# A nanobody against a Flavobacterium thioredoxin family protein

## The starting design and how it sits

The starting design is a nanobody modelled against a thioredoxin family protein from Flavobacterium.

Target sequence: MNKTLLFLLFIFSGYLHAQGVEWKTNINDAIVLSSKTRKPMLILFTANNLDRELQSQVFNTYDFTDWAKKEVILVRLDLSDSALDEQTKEDNMKLKNAFGVNQIPTVCYTKANFRNNKTTFQFMGKVIYDHKGLRSWMNQSENVLNHEEITD

Starting nanobody: EVQLQASGGGFVQPGGSLRLSCAASGSLSSIDAVGWFRQAPGKEREFVSAISTGRDRISYYADSVKGRFTISRDNSKNTVYLQMNSLRAEDTATYYCAPILILSGRPVYIYWGQGTQVTVSS

Computed backbone of the complex, before any changes:
Amino acid sequence: MNKTLLFLLFIFSGYLHAQGVEWKTNINDAIVLSSKTRKPMLILFTANNLDRELQSQVFNTYDFTDWAKKEVILVRLDLSDSALDEQTKEDNMKLKNAFGVNQIPTVCYTKANFRNNKTTFQFMGKVIYDHKGLRSWMNQSENVLNHEEITD
Amino acid sequence: EVQLQASGGGFVQPGGSLRLSCAASGSLSSIDAVGWFRQAPGKEREFVSAISTGRDRISYYADSVKGRFTISRDNSKNTVYLQMNSLRAEDTATYYCAPILILSGRPVYIYWGQGTQVTVSS
Repeated sequence: MNKTLLFLLFIFSGYLHAQGVEWKTNINDAIVLSSKTRKPMLILFTANNLDRELQSQVFNTYDFTDWAKKEVILVRLDLSDSALDEQTKEDNMKLKNAFGVNQIPTVCYTKANFRNNKTTFQFMGKVIYDHKGLRSWMNQSENVLNHEEITD
Repeated sequence: EVQLQASGGGFVQPGGSLRLSCAASGSLSSIDAVGWFRQAPGKEREFVSAISTGRDRISYYADSVKGRFTISRDNSKNTVYLQMNSLRAEDTATYYCAPILILSGRPVYIYWGQGTQVTVSS
């Protein structure tokens, strides 16, 4: 077998399945997974690459990706993505408005339960990047994720 | 964000009436409907009634409450009401109100907080 062809087949399949932390771009896929795994969703609302700093300083770090694999379902909703179908664009905008997201980028944490073709969200809170790097982001995120369980 | 707070529960005799209130802390225009749900001890949470947030004011009722319960909306007070008449013991439950979104033709419910207790006792 040609090494170049085998390499391309491996890259194509491996790249789609073994690429680092996977960000869902469709909320419905994330809902099913959140319900099955009992992991909250980390829903990033963004547009026009405004999440660039947050990506480079937090989401692209090893420590974040290691944490995220274990703790959350990652969802990136790009409100400027012209390649999305109209129904997905409408759904993303409805979620943005319903969660009260008034600035971009913003992360919302929520658990989903999918049962009998019905979805329920348990909203947990939202985090806006304070430009203070990974440690500050993780502290804010864990405060939101553990709010109902923290007594002091 | 649209947080909904249910209130108005209480104790009532069979055949009595109660009105529940669902006060919104944000704009109702950001959601598709407001729904009432109830959960009795040991039972699953079930749909009771919903009202659309659009100008059409379309109302929906579970079969078990149709004809006895009336849902309404007062936009000036940013509040949805559930008028419960001819109450029965089986209506005893914690009542919740929640935003409803229609995403890709499917309902999505967003729970923000606690419900209000309705107890119908002889």

Numbering is sequential along each chain, not by an antibody scheme. Every structure and outcome here is a computed prediction, untested by experiment.

The binder's CDR3 loop spans two surfaces. On the target's helical side, binder L101 and L103 pack along the stretch from D91 to A98, I102 makes a backbone hydrogen bond to K94, and S104 hydrogen-bonds to D91. On the strand side, binder Y109 and Y111 pair backbone to backbone with target T119 and F121, while V108 and I110 pack against F121. At the edges, binder D32 and E44 form salt bridges with target K94 and R115, respectively.

Each candidate is made from the running best and compared with it.

## R to L at position 106

Binder R106, in CDR3, only grazes target F114 and N117. With leucine there, the candidate ranks about level, and the starting design stays.

L106 packs on N117, and contacts appear elsewhere, including a backbone pairing of binder Y111 with target F123. Extra contacts alone do not guarantee a better design.

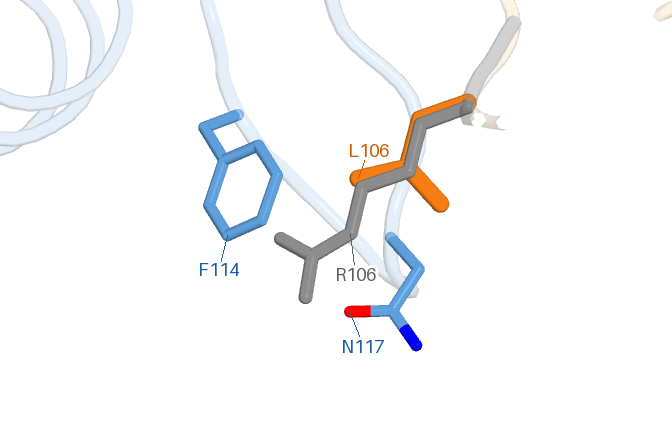
R to L at position 106 near target F114 and N117, with the old side chain gray, the new one orange and target residues blue. These views use one predicted model apiece and draw its polar contacts as dashes; the text follows the consensus of the predictions, so the two can differ.

## S to G at 104, R to S at 106, I to G at 110

In CDR3, S104 hydrogen-bonds to target D91, R106 is peripheral, and I110 packs on target F99 and F121. The modelled interface is essentially unchanged in quality, and none of these mutations is kept.

G104 retains the backbone bond to D91, S106 has no steady partner, and G110 just brushes F121. The original side chains appear dispensable, although opposing effects could cancel.

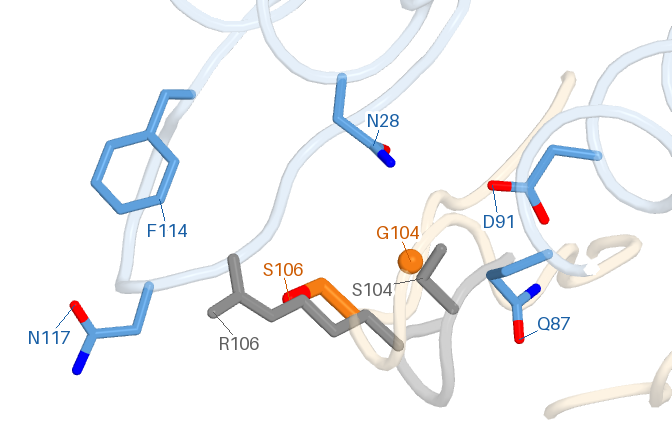
S to G at 104 and R to S at 106, with target N28, D91, F114 and N117.

## S to G at 30, G to S at 54

S30, in CDR1, packs on target N97; G54, in CDR2, has no stable contact. This pair scores about even with the starting design and is set aside.

G30 leaves N97 and skims K94, while S54 still finds no partner. The N97 contact seems inessential, though small shifts along CDR3 may compensate for it.

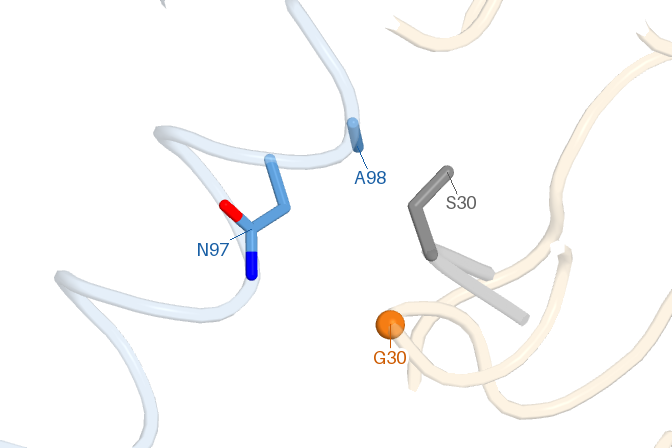
S to G at position 30, beside target N97 and A98.

## D to L at 32

D32, in CDR1, forms a salt bridge with target K94. Replacing it is computed to be neutral, so the aspartate stays.

L32 makes no lasting contact, but binder S30 and L101 now pack on K94, and S104 hydrogen-bonds to target N28. These gains may offset the loss, and exposed salt bridges often contribute little because water competes for both charges.

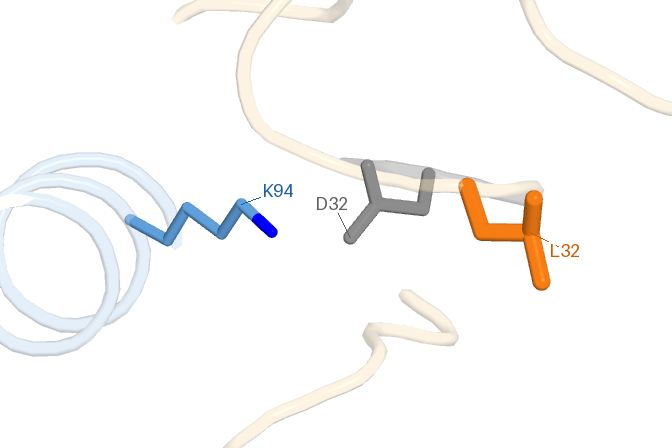
D to L at position 32, with target K94.

## S to T at 30, I to L at 110

Binder S30 rests on target N97, and I110 on F99 and F121. This candidate is a far better predicted binder and becomes the running best, carrying both mutations forward.

T30 still packs on N97, while L110 keeps F121 and loses F99. The contacts do not explain so large a gain. A subtle change in fit is possible, but neither mutation can be credited alone.

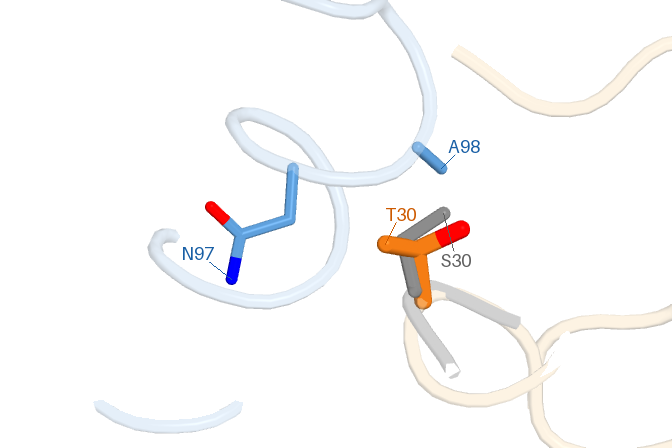
S to T at position 30, next to target N97 and A98.

## L to N at 103, S to P at 104, Y to R at 111

L103 packs on target D91, K94 and L95, S104 bonds to D91, and Y111 pairs with the backbone of F121. The candidate ranks far lower and is discarded.

No reliable pose emerges, so explanations are tentative. Asparagine puts a polar group at a packing position, and proline restricts the backbone and removes its amide hydrogen. Arginine also adds charge beside the strand.

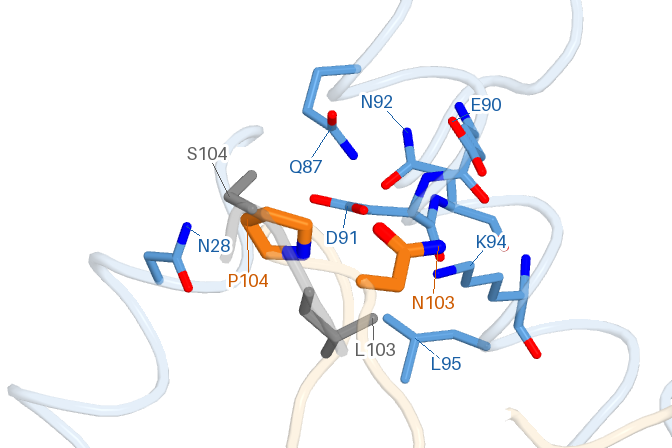
L to N at 103 and S to P at 104, laid onto the earlier design's pose, near target D91, K94 and L95.

## L to V at 101, S to F at 104, Y to R at 109

L101 lies against target L95 and A98, and S104 bonds to D91. Y109 packs on K118 and T120 while pairing with T119 and F121. The combination is computed to be strongly unfavorable and is dropped.

The placement of the binder becomes uncertain. Valine may fall short of the helix, phenylalanine may crowd D91, or arginine may sit poorly near K118; these possibilities cannot be separated.

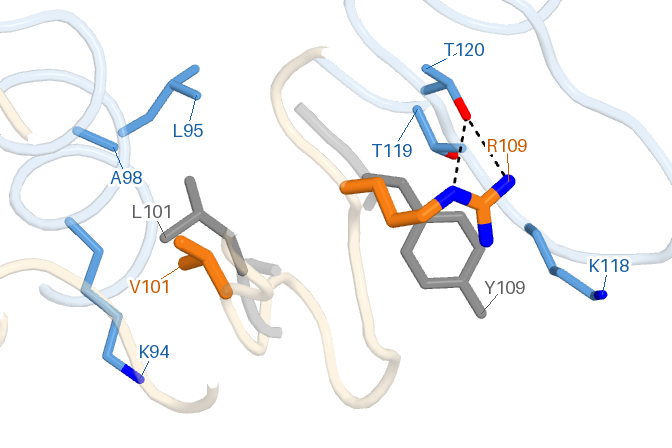
Y to R at 109 and L to V at 101, with target L95, A98, K118 and T120.

## Y to G at 111

Y111, at the end of CDR3, hydrogen-bonds backbone to backbone with target F121. The modelled interface improves, and G111 joins the running best.

Glycine only lightly touches T120 and F121, while binder framework residue R45 gains a backbone hydrogen bond to target K118. This single mutation shows that the model does not need the tyrosine. Less bulk or more backbone freedom may let the framework settle against the target.

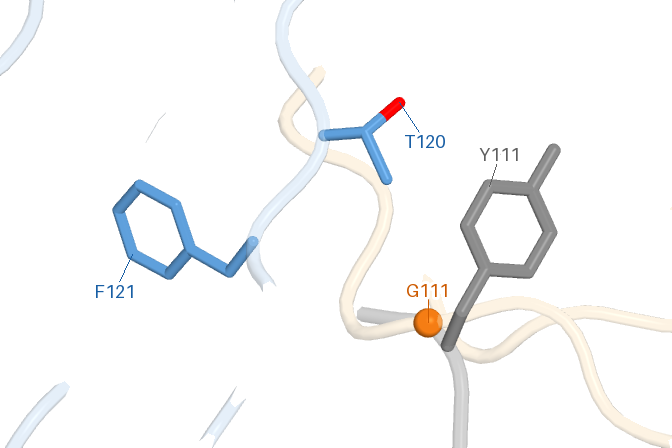
Y to G at position 111, beside target T120 and F121.

## I to S at 102, S to A at 104, Y to R at 109

In the running best, I102 makes a backbone bond to target K94, S104 bonds to N28 and D91, and Y109 packs on K118 while pairing with the strand. The candidate scores below it and is not kept.

All three positions retain their backbone bonds, and R109 adds packing and a hydrogen bond with T120. However, A104 lacks serine's hydroxyl, binder R45 loses its bond to K118, and L103 leaves K94. Repulsion between R109 and K118, or poorer loop support without isoleucine, may contribute.

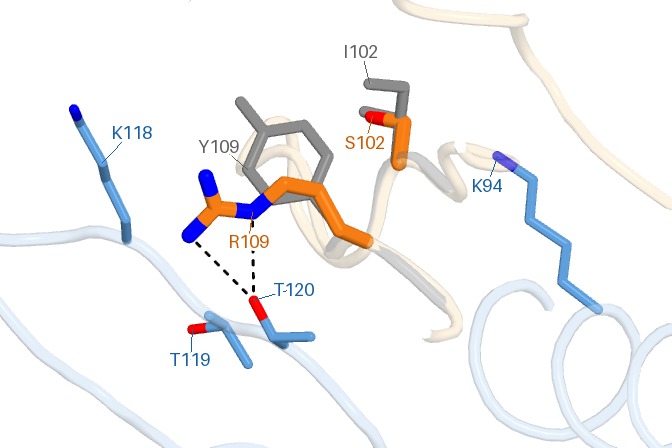
Y to R at 109 and I to S at 102, with target K94, K118, T119 and T120.

## L to V at 103, G to K at 111

L103 packs on target D91, K94 and L95, whereas G111 has only glancing contact with the strand. The result is a much poorer predicted binder, and the running best stands.

There is no trustworthy pose to inspect. Valine shortens the reach toward the helix, and lysine restores bulk where removing it helped, so either could be responsible.

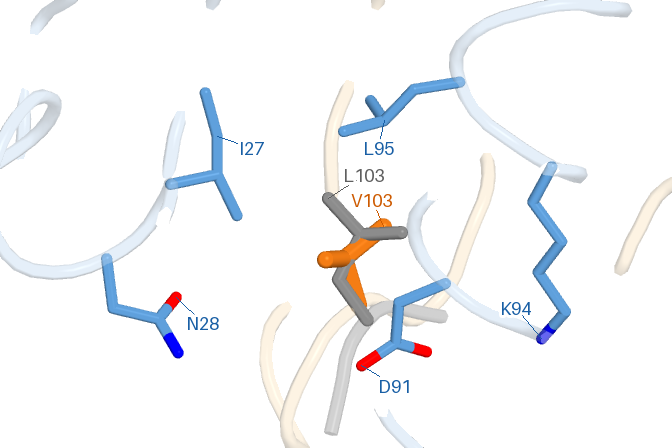
L to V at position 103, with target I27, D91, K94 and L95.

## L to T at 101, I to M at 102

L101 covers target K94, L95 and A98, and I102 makes its backbone bond to K94. This candidate ranks lower, and both mutations are left behind.

M102 preserves the bond, but T101 only grazes K94. Binder D32 and L103 also stop packing on K94, and R45 loses its bond to K118. Short, polar threonine probably covers the nonpolar patch poorly, although methionine may share the cost.

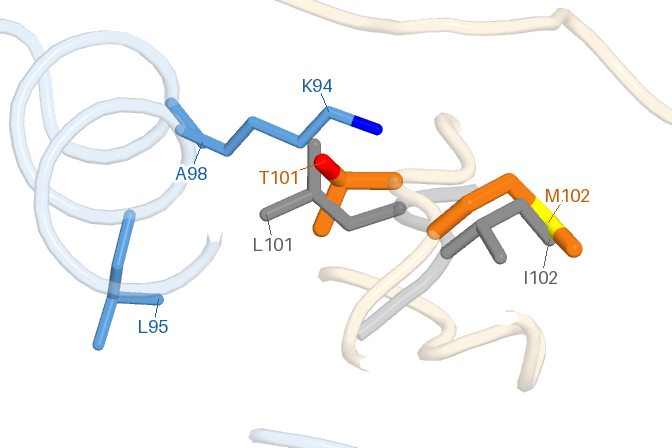
L to T at 101 and I to M at 102, against target K94, L95 and A98.

## L to F at 101, L to V at 103

These two binder leucines share target K94 and L95, with L101 also reaching A98 and L103 reaching D91. The modelled interface deteriorates sharply, and the leucines stay.

F101 keeps only A98, and V103 only D91. Binder T30, D32 and R45 lose contacts too, and gains by R106 and P107 on the strand side do not compensate. Both replacements are hydrophobic, which suggests that shape matters along this helix.

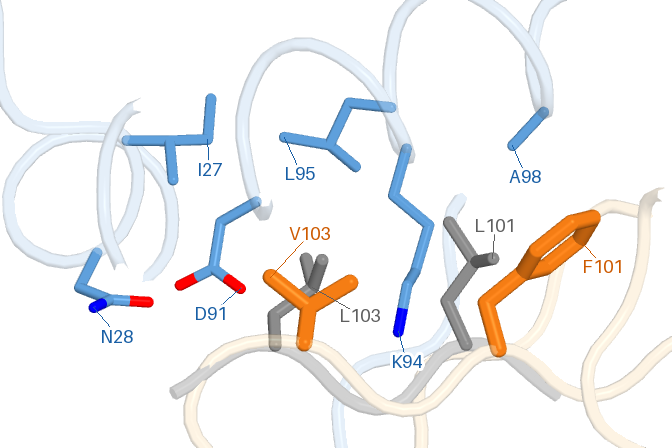
L to V at 103 and L to F at 101, with target D91, K94, L95 and A98.

## L to F at 101, S to Q at 104

L101 packs on the target helix at K94, L95 and A98, while S104 bonds to N28 and D91. The pair scores far below the running best and is rejected.

The model cannot place this binder with confidence. Both side chains grow, so crowding is plausible. F101 recurs from the previous candidate, which casts suspicion on it without isolating its effect.

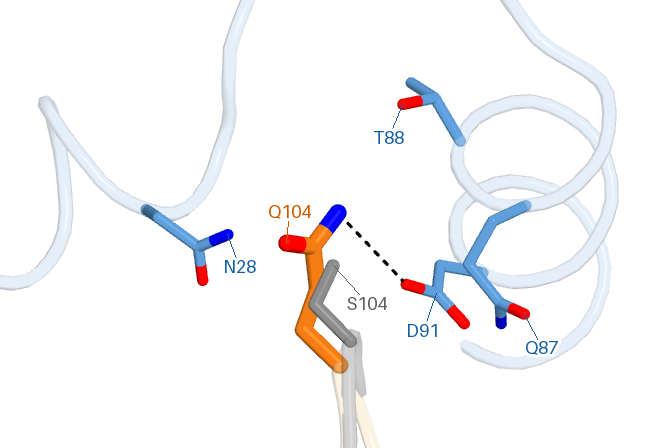
S to Q at position 104, near target N28, Q87, T88 and D91.

## S to G at 104, R to K at 106, Y to M at 109

S104 bonds to target N28 and D91, R106 has no steady partner, and Y109 packs on K118 while pairing with T119 and F121. Together the mutations are computed to be favorable, and all three enter the running best.

G104 keeps the backbone bond to D91, and K106 remains free. M109 preserves the strand pairing and packs on both K118 and T120. Binder F37 now meets K118, while L103 trades K94 and L95 for F121. Flexible, uncharged methionine may suit the nonpolar stem of K118, but the gain belongs to the set.

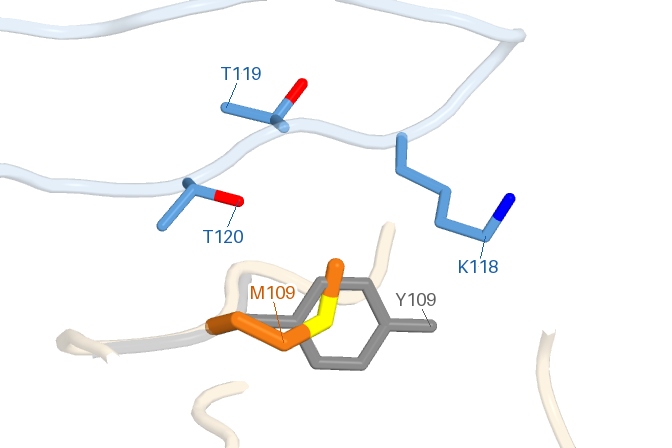
Y to M at position 109, against target K118, T119 and T120.

## V to I at 34

V34, in CDR1, makes no steady contact with the target. With isoleucine the ranking hardly moves, and valine is retained.

I34 also stays out of the interface, which probably explains why an extra carbon matters so little.

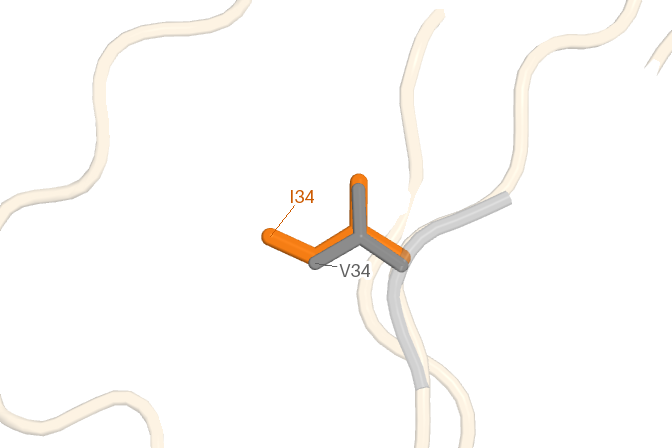
V to I at position 34, with no target residue close enough to be drawn.

## The final design

The overall best carries T30, G104, K106, M109, L110 and G111. It ranks far higher than the starting design, and its interface is predicted with confidence.

Final sequence: EVQLQASGGGFVQPGGSLRLSCAASGSLSTIDAVGWFRQAPGKEREFVSAISTGRDRISYYADSVKGRFTISRDNSKNTVYLQMNSLRAEDTATYYCAPILILGGKPVMLGWGQGTQVTVSS

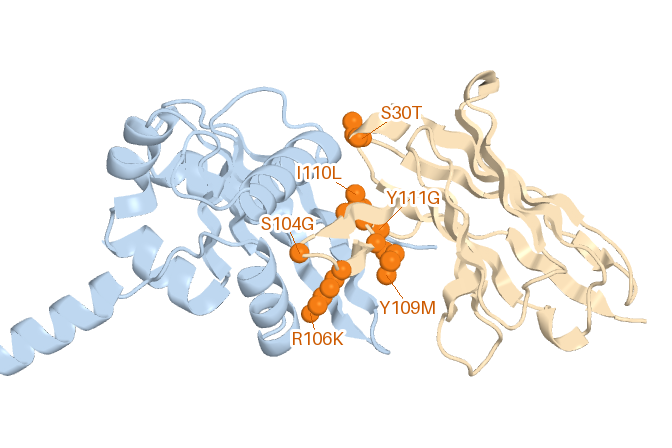
The whole final complex, with the target pale blue, the binder pale orange and side chains that differ from the start as orange spheres.

## What this target wants from a binder

On the helical side, the predictions favor leucine at binder positions 101 and 103, the first covering target K94, L95 and A98 and the second touching D91 and F121. Every candidate replacing either ranks lower, though always with other mutations present. Positions 102 and 104 supply backbone bonds to K94 and D91, with isoleucine preferred at 102 and glycine or serine at 104.

On the strand side, the predictions favor backbone pairing from binder position 109 to target T119 and F121, with an uncharged side chain such as methionine over K118 and T120. Binder V108 and L110 pack on F121, and glycine is preferred at 111. L110 earns its place jointly with T30, which rests on target N97. Framework residues F37, E44, R45 and W112 complete this side, while positions 32, 34, 54 and 106 tolerate the substitutions tried.

The models argue against shortening or enlarging the two helix-facing leucines, placing proline or a large residue at 104, and adding positive charge at 109 or 111. Each of these cautions comes from combined mutations, so it describes a pattern rather than an isolated effect.